Researcher: The target is toxin CcdB from Betaproteobacteria: MARFEVYANPGKSKANAPYLVDVQSDFLDGLTIRVVVPLIRADSFPPGKLPADFTPSFEIAGVTCLMHPAFIASAPLNELGPSIGSLREHRDKITASLDRLLGGY

The starting minibinder is: MSEEFKRAARYIARKAKEYGAEGLELAAESLLEFYEMDPEWNERALKFHLRLLERVERRARERQ

Here is the predicted structure of the unmutated complex.
């Protein structure tokens, strides 16, 4: 398990949010759970009122998805599907979005 | 959407605005707006943001 790893979402909303990105950070408890953000299909989400750098988009397995930090949550390991890749090359965009959530600049 | 969820999310947005925590305010408003996309997940995310609000409040007290 590594930060910025992308998992298939096995949950009820997988049709709209097929993936979860691991954003585990030091600002929450260190339980045996992961802090994740759903990656929501861009074609399933209304055009945002939010700044684009708050809800960045990524192409995941041929699907354009938005990472929406409002839906950040902790999930136990058994709620994560198989790893399908990593967004580590995009870590600057992801951390910028999370920094806006925390107000820490 | 339960009345409890609405009260908590509106409380987060109001306090976030009071402390100048724009991202947390926007997040709380998004949880209210998009609750029906995944109500169970939005309940988890609300709990996460309540913990973030506690952190924001602690920082504000330390500046006083």
């Amino acid at each position: 398990m590594a930060r910025f790893e992308v998992y298939a979402n096995p949950g009820k909303s997988k049709a709209n949010a097929p993936y979860l990105v691991d954003v585990q950070s030091d600002f929450l408890d260190g339980l045996t759970i992961r802090v994740v953000v759903p990656l929501i299909r861009a074609d399933s989400f209304p055009p945002g009122k939010l700044p684009a750098d708050f809800t960045p988009s990524f192409e995941i397995a041929g699907v354009t998805c938005l990472m929406h930090p409002a839906f950040i949550a902790s999930a136990p390991l058994n709620e994560l599907g198989p790893s399908i890749g990593s967004l580590r090359e995009h870590r600057d965009k992801i951390t910028a979005s999370l920094d806006r959530l925390l107000g820490g600049y | 959407m339960s009345e409890e969820f609405k009260r908590a999310a509106r409380y987060i947005a109001r306090k976030a605005k009071e402390y100048g925590a724009e991202g947390l305010e926007l997040a709380a408003e998004s949880l209210l707006e998009f609750y029906e996309m995944d109500p169970e997940w939005n309940e988890r995310a609300l709990k996460f943001h309540l913990r973030l609000l506690e952190r924001v409040e602690r920082r504000a007290r330390e500046r006083q």

Modeller: All structures and changes in binding here are computed, not measured.

Researcher: The first trial is A45E. Binder Ala45, in helix 3, rests against target Phe71. Which way does binding move, if at all?

Modeller: Sharply downward, by prediction, and no reliable bound arrangement emerges. A longer, charged side chain probably fits poorly against that aromatic ring. The start remains the best design so far, and only improvements are carried forward.

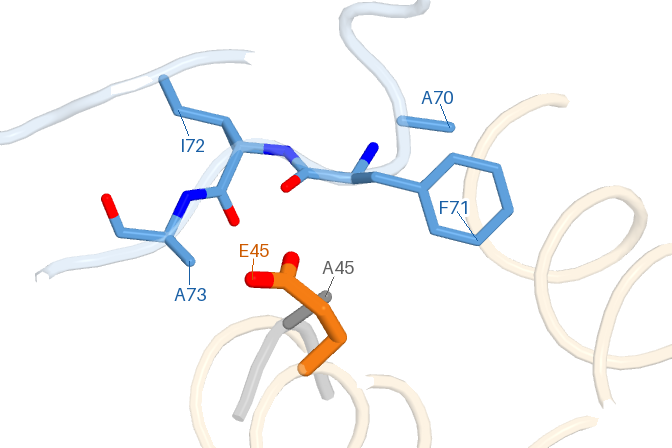
A45E near target Ala70, Phe71, Ile72 and Ala73, with the old side chain gray, the new one orange and target residues blue. Dashes in these pictures mark polar contacts in a single prediction; the discussion ignores those that don't recur across predictions.

Researcher: Binder Glu22, in helix 2, grazes target Arg100. Would E22Q hurt the binder's grip?

Modeller: No, binding is predicted to hold steady. Glutamine only brushes target Arg100 and Tyr105, suggesting that the negative charge contributes little here.

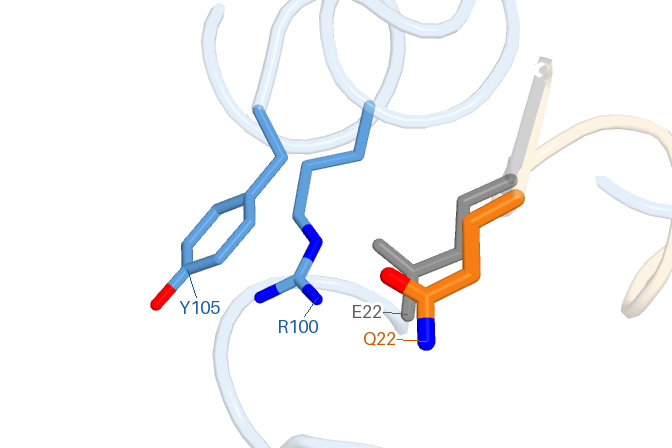
E22Q beside target Arg100 and Tyr105.

Researcher: Binder Phe48, in helix 3, contacts target Val35, Ile72 and Ala73. Give me a call on F48Y: keep, cut, or indifferent?

Modeller: Indifferent; predicted binding is flat. Tyrosine retains target Val35 and Ile72 but loses Ala73, and its hydroxyl apparently adds nothing useful.

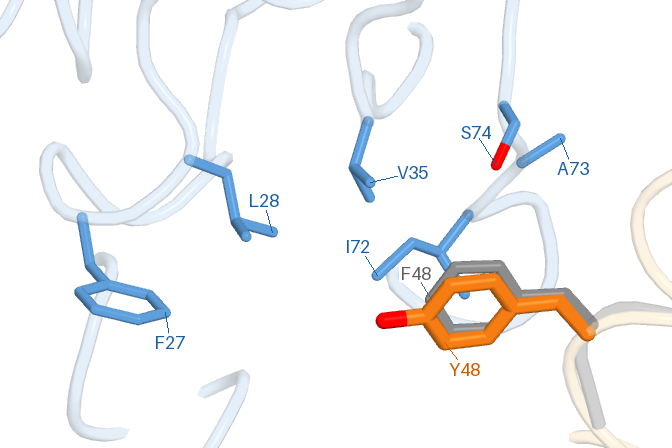
F48Y with target Val35, Ile72, Ala73 and their neighbours.

Researcher: Binder Gly23, in helix 2, skims target Phe54, Arg100 and Leu101. Does G23E raise, lower, or preserve binding?

Modeller: It preserves modelled binding. Glutamate settles against those residues and forms a salt bridge with target Arg100. The contacts don't explain why no gain follows.

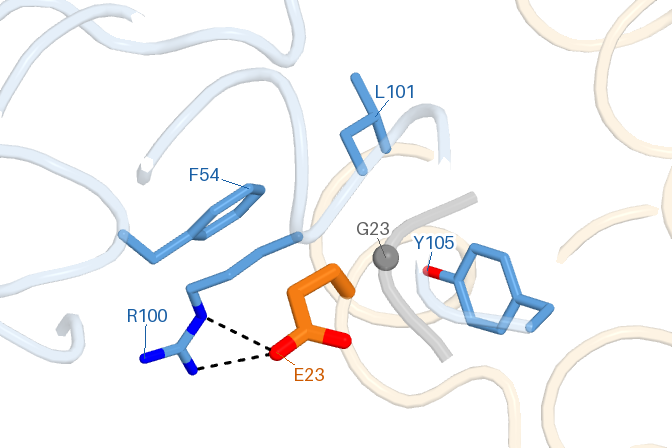
G23E among target Phe54, Arg100, Leu101 and Tyr105.

Researcher: Binder Trp41, in helix 3, nestles among target Val36, Pro38, Phe71, Ala73 and Ala75, and hydrogen-bonds to Phe71's backbone. Is W41H favourable or unfavourable?

Modeller: Unfavourable, by prediction. Histidine keeps that hydrogen bond but loses target Val36 and Ala75, while binder Arg44 loses its bond to target Ser74. The smaller ring probably underfills this nonpolar patch.

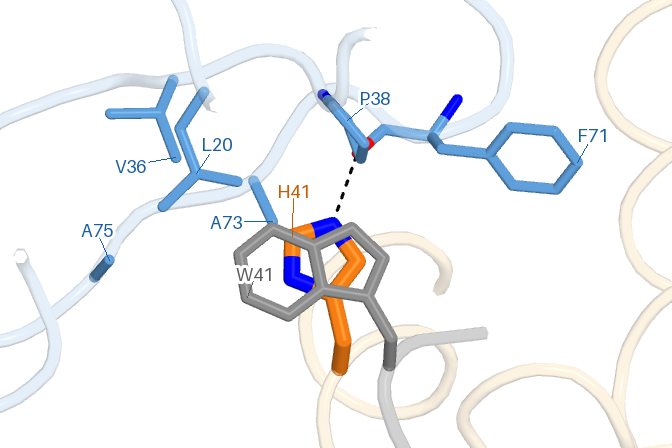
W41H among target Val36, Pro38, Phe71, Ala73 and Ala75.

Researcher: F48W enlarges the binder ring lying against target Val35, Ile72 and Ala73. What is the direction of any change?

Modeller: No change is predicted. Tryptophan keeps those contacts and also reaches target Leu102. The site seems to accommodate different aromatic rings without rewarding extra size.

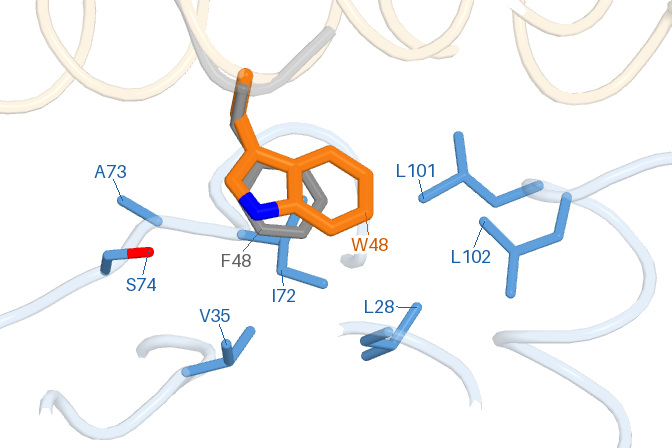
F48W with target Val35, Ile72, Ala73 and Leu102.

Researcher: Binder Tyr11, in helix 1, has no lasting target contact, while binder Asn42, in helix 3, leans on target Phe71. Would Y11R/N42A weaken the grip?

Modeller: No, it is expected to hold. Binder Arg11 stays off the target, and Ala42 only grazes target Phe71. Asparagine's contact appears dispensable, at least in this pairing.

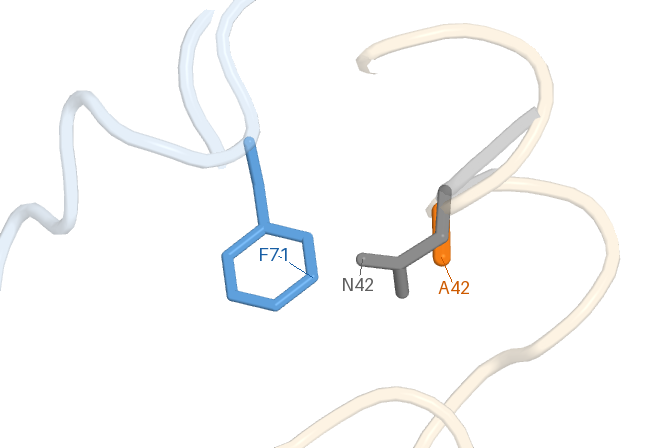
N42A beside target Phe71.

Researcher: In helix 3, binder Glu40 forms a salt bridge with target Lys12. Binder Arg44 forms another with target Glu79 and hydrogen-bonds to target Ser74's backbone. Keep, cut, or indifferent on E40Q/R44H?

Modeller: Cut; predicted binding worsens. The salt bridges and hydrogen bond vanish, leaving glutamine brushing target Lys12 and histidine brushing target Ala73. Lost charge pairing is a plausible cause, though neither edit can be blamed alone.

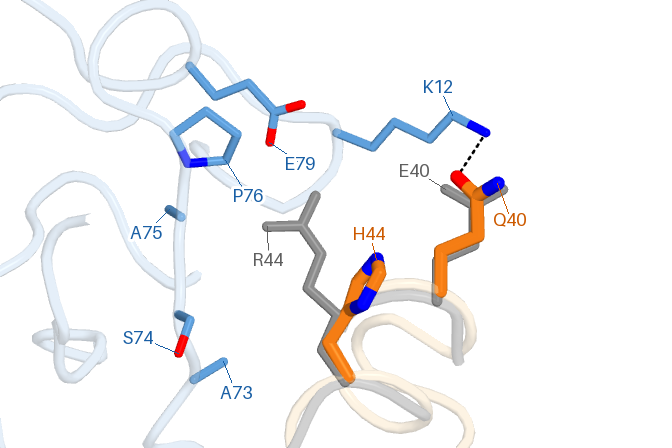
E40Q/R44H with target Lys12, Ala73, Ser74 and Glu79.

Researcher: Binder Arg51, in helix 3, makes no consistent target contact. Does R51N raise, lower, or preserve binding?

Modeller: It preserves predicted binding. Asparagine doesn't engage the target either, which probably explains the tolerance.

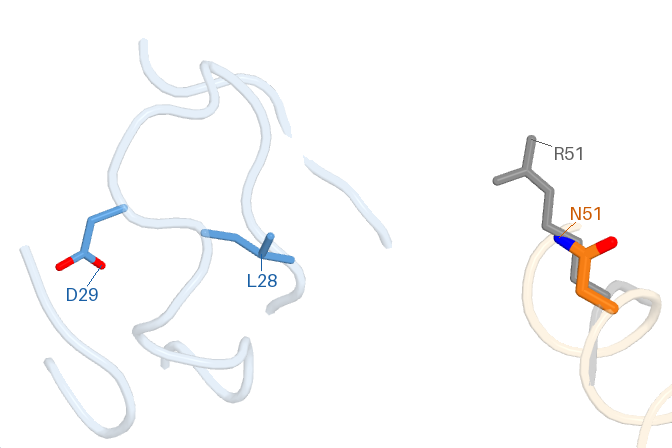
R51N with target Leu28 and Asp29.

Researcher: W41Q replaces the binder tryptophan that spans target Val36, Pro38, Phe71, Ala73 and Ala75. Favourable or unfavourable?

Modeller: Unfavourable for computed binding. Glutamine retains only target Pro38 and the bond to Phe71's backbone, and binder Arg44 again lets go of target Ser74. As with histidine, preserving the hydrogen bond seems insufficient without tryptophan's broad nonpolar face.

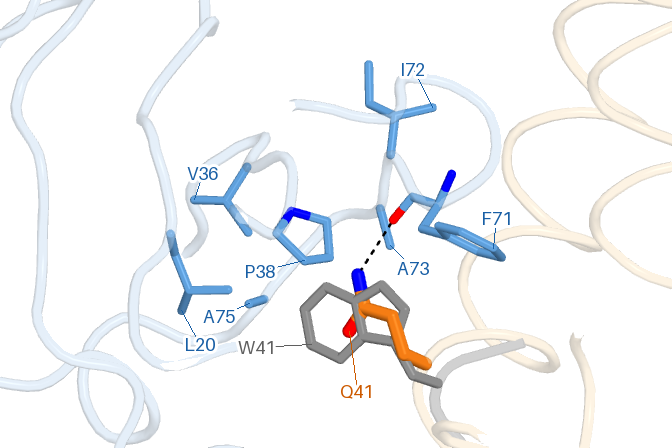
W41Q among target Val36, Pro38, Phe71, Ala73 and Ala75.

Researcher: Binder Phe34, in the loop between helices 2 and 3, lies against target Phe45, Pro46 and Phe71. Which way, if any, does F34Y move binding?

Modeller: Neither way, as modelled. Tyrosine keeps the same partners, although binder Trp41 no longer presses against target Phe71. The added hydroxyl seems to be tolerated without finding a use.

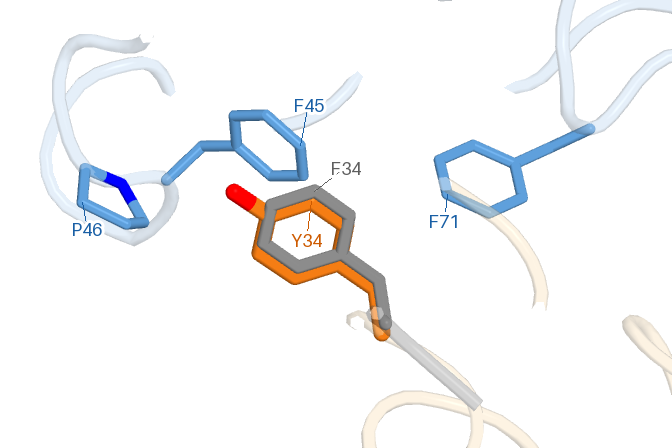
F34Y with target Phe45, Pro46 and Phe71.

Researcher: A45V changes the binder alanine resting on target Phe71. Would it hurt the grip?

Modeller: No, predicted binding holds steady. Valine still meets target Phe71, although binder Trp41 loses its packing there and binder His49 loses its packing against target Ala70. A small nonpolar residue apparently fits where glutamate does not.

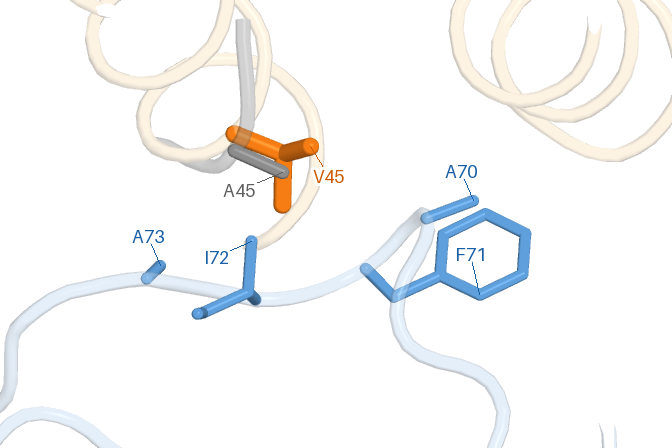
A45V near target Ala70, Phe71, Ile72 and Ala73.

Researcher: Binder Glu36, in the loop between helices 2 and 3, has no stable partner on the target. What is your call on E36V: keep, cut, or indifferent?

Modeller: Keep; predicted binding improves. Valine lies against target Ile40 and Phe71, and its backbone hydrogen-bonds to target Asn16. Binder Met37 trades target Phe45 for Ser13, Ala17 and Pro38. A nonpolar side chain probably lets the loop settle on a surface unsuited to a charge. E36V joins the best design so far.

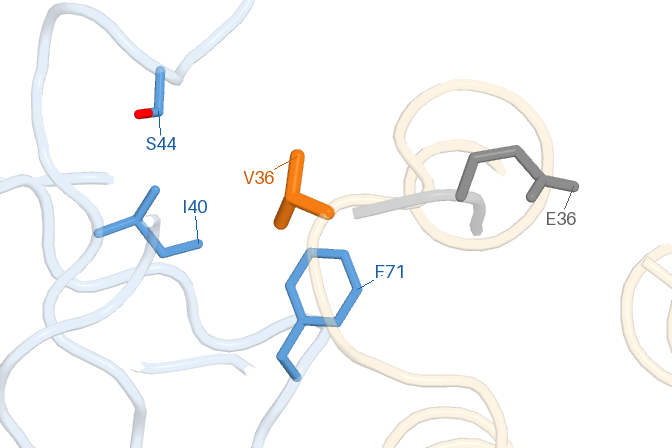
E36V near target Ile40, Ser44 and Phe71, with the old binder laid onto the new pose.

Researcher: Binder Arg63, at the end of helix 3, lightly touches target Tyr105. Does R63M raise, lower, or preserve binding?

Modeller: It preserves computed binding. Methionine makes no lasting contact, so that light touch probably matters little.

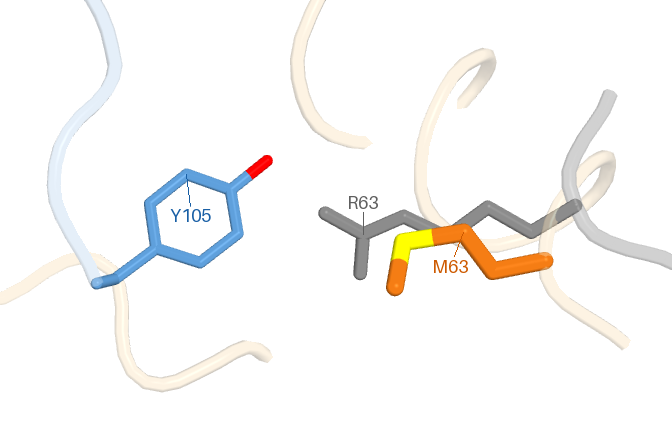
R63M with target Tyr105.

Researcher: Binder Arg44 holds target Glu79 and Ser74's backbone. Is R44P favourable or unfavourable?

Modeller: Strongly unfavourable for predicted binding, leaving no trustworthy pose. Proline cannot make arginine's polar contacts, and because it lacks a backbone amide hydrogen, it may also disrupt helix 3.

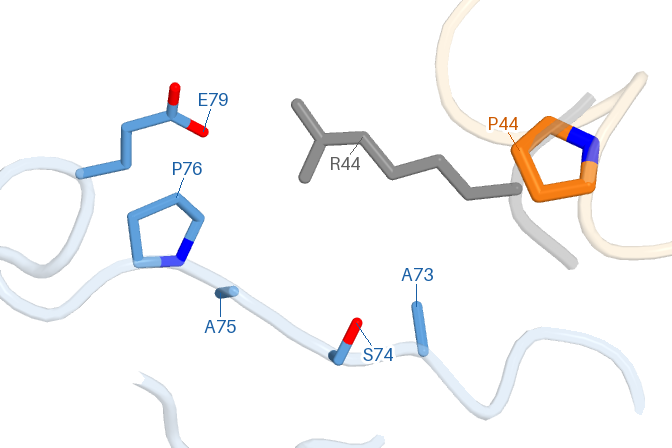
R44P near target Ala73, Ser74, Ala75, Pro76 and Glu79.

Researcher: The binder's loop residue Met37 now contacts target Ser13, Ala17, Pro38 and Phe71. In which direction, if any, does M37P shift binding?

Modeller: Upward, in the prediction. Proline sits against target Ser13 and Asn16. Binder Ser30 gains a hydrogen bond to target His68, and binder Tyr35 reaches target Phe45 and Pro46, while binder Phe34 leaves target Pro46. The new ring restricts the backbone and may hold the loop in a shape that suits the target. M37P is carried forward with E36V.

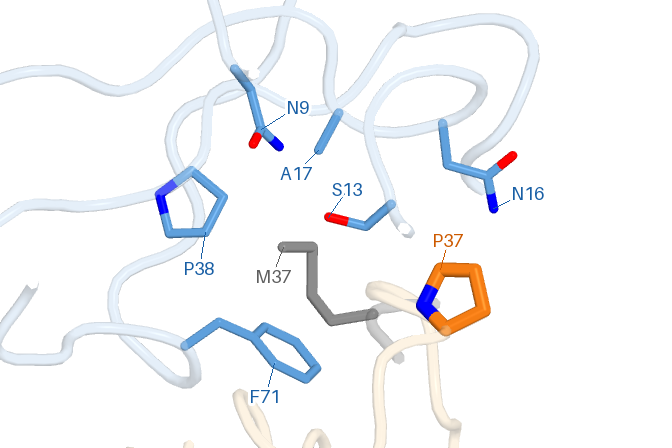
M37P among target Ser13, Asn16, Ala17, Pro38 and Phe71.

Researcher: Binder Ser30, in helix 2, has that hydrogen bond to target His68. Would S30A hurt the grip?

Modeller: Yes, modelled binding weakens. Alanine only skims target Leu50, His68, Ala70 and Phe71. Since the edit removes just the hydroxyl, the hydrogen bond probably matters.

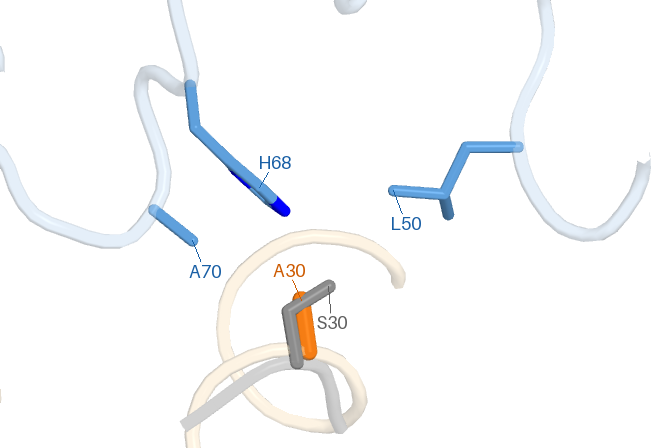
S30A near target Leu50, His68 and Ala70.

Researcher: Binder Ala27, in helix 2, meets target Ala70, and binder Phe48 now lies against target Ile72 and Leu102. Keep, cut, or indifferent on A27F/F48V?

Modeller: Cut; predicted binding falls steeply, with no dependable complex to inspect. Phenylalanine may crowd a tight spot, or valine may leave a gap where a ring was. This trial cannot separate those effects.

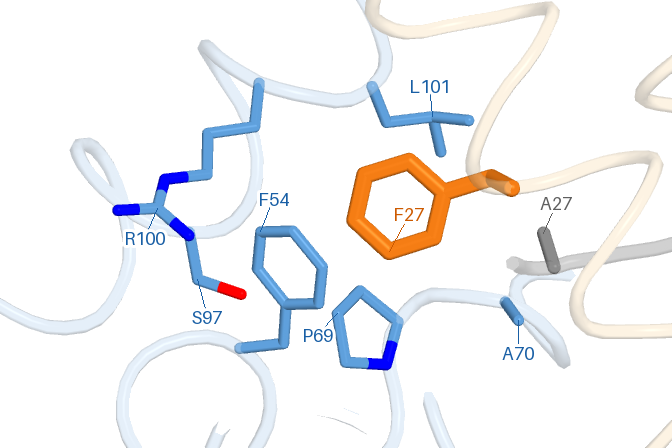
A27F among target Phe54, Pro69, Ala70 and Leu101.

Researcher: Binder Leu26, in helix 2, contacts target Leu50, Pro51 and Phe54, while the binder's loop residue Phe34 now has no regular partner. Does L26M/F34S raise, lower, or preserve binding?

Modeller: It raises expected binding, and both edits stay. Methionine keeps leucine's partners, and serine grazes target Asn16. Binder Glu33 gains a salt bridge with target Lys49, binder Tyr35 reaches target His68, and binder Val36 meets target Ser13. Methionine's flexibility or the removal of an idle ring may help the loop settle, but neither edit is isolated.

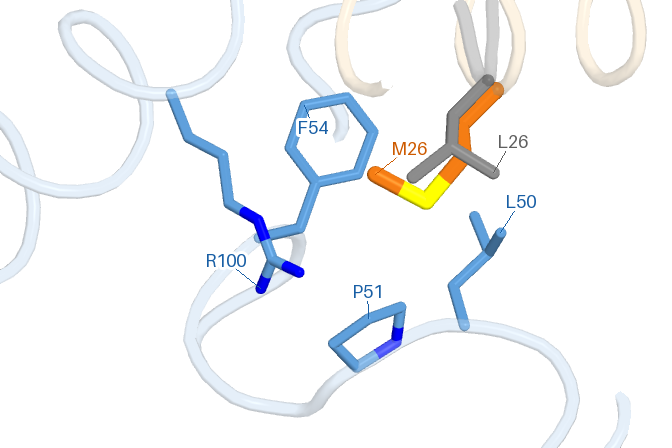
L26M with target Leu50, Pro51, Phe54 and Arg100.

Researcher: Which design is best overall?

Modeller: The one carrying L26M/F34S/E36V/M37P, which has a confidently modelled interface and is predicted to bind far better than the start: MSEEFKRAARYIARKAKEYGAEGLEMAAESLLESYVPDPEWNERALKFHLRLLERVERRARERQ

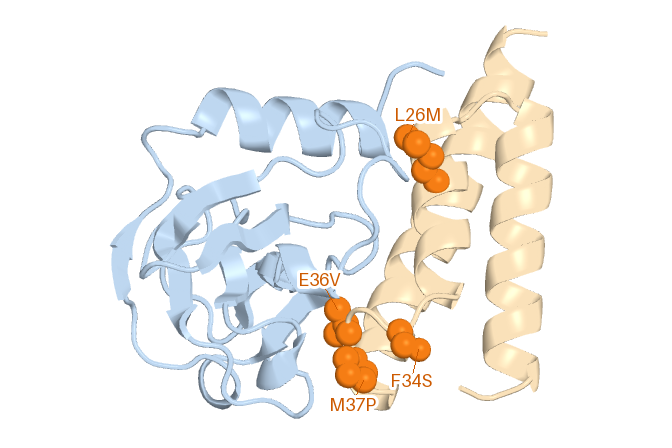
The whole final complex, with the target pale blue, the binder pale orange and the side chains that differ from the start as orange spheres.

Researcher: What does this target want from a binder?

Modeller: The predictions favour nonpolar cover around target Phe71, edged with polar bonds. In the binder's helix 3, that means a broad tryptophan at position 41, a small nonpolar residue at 45 and an aromatic ring at 48, with Arg44 reaching target Ser74 and Glu79.

In the binder's loop, they favour valine at 36 against target Ile40 and Phe71, followed by proline at 37. In helix 2, they favour serine at 30 to bond with target His68, and a nonpolar residue at 26 against target Leu50, Pro51 and Phe54. Methionine there is supported only together with binder Ser34.

They argue against glutamate at binder position 45, proline at 44, smaller polar residues at 41 and losing the hydroxyl at 30, as well as the pairs E40Q/R44H and A27F/F48V.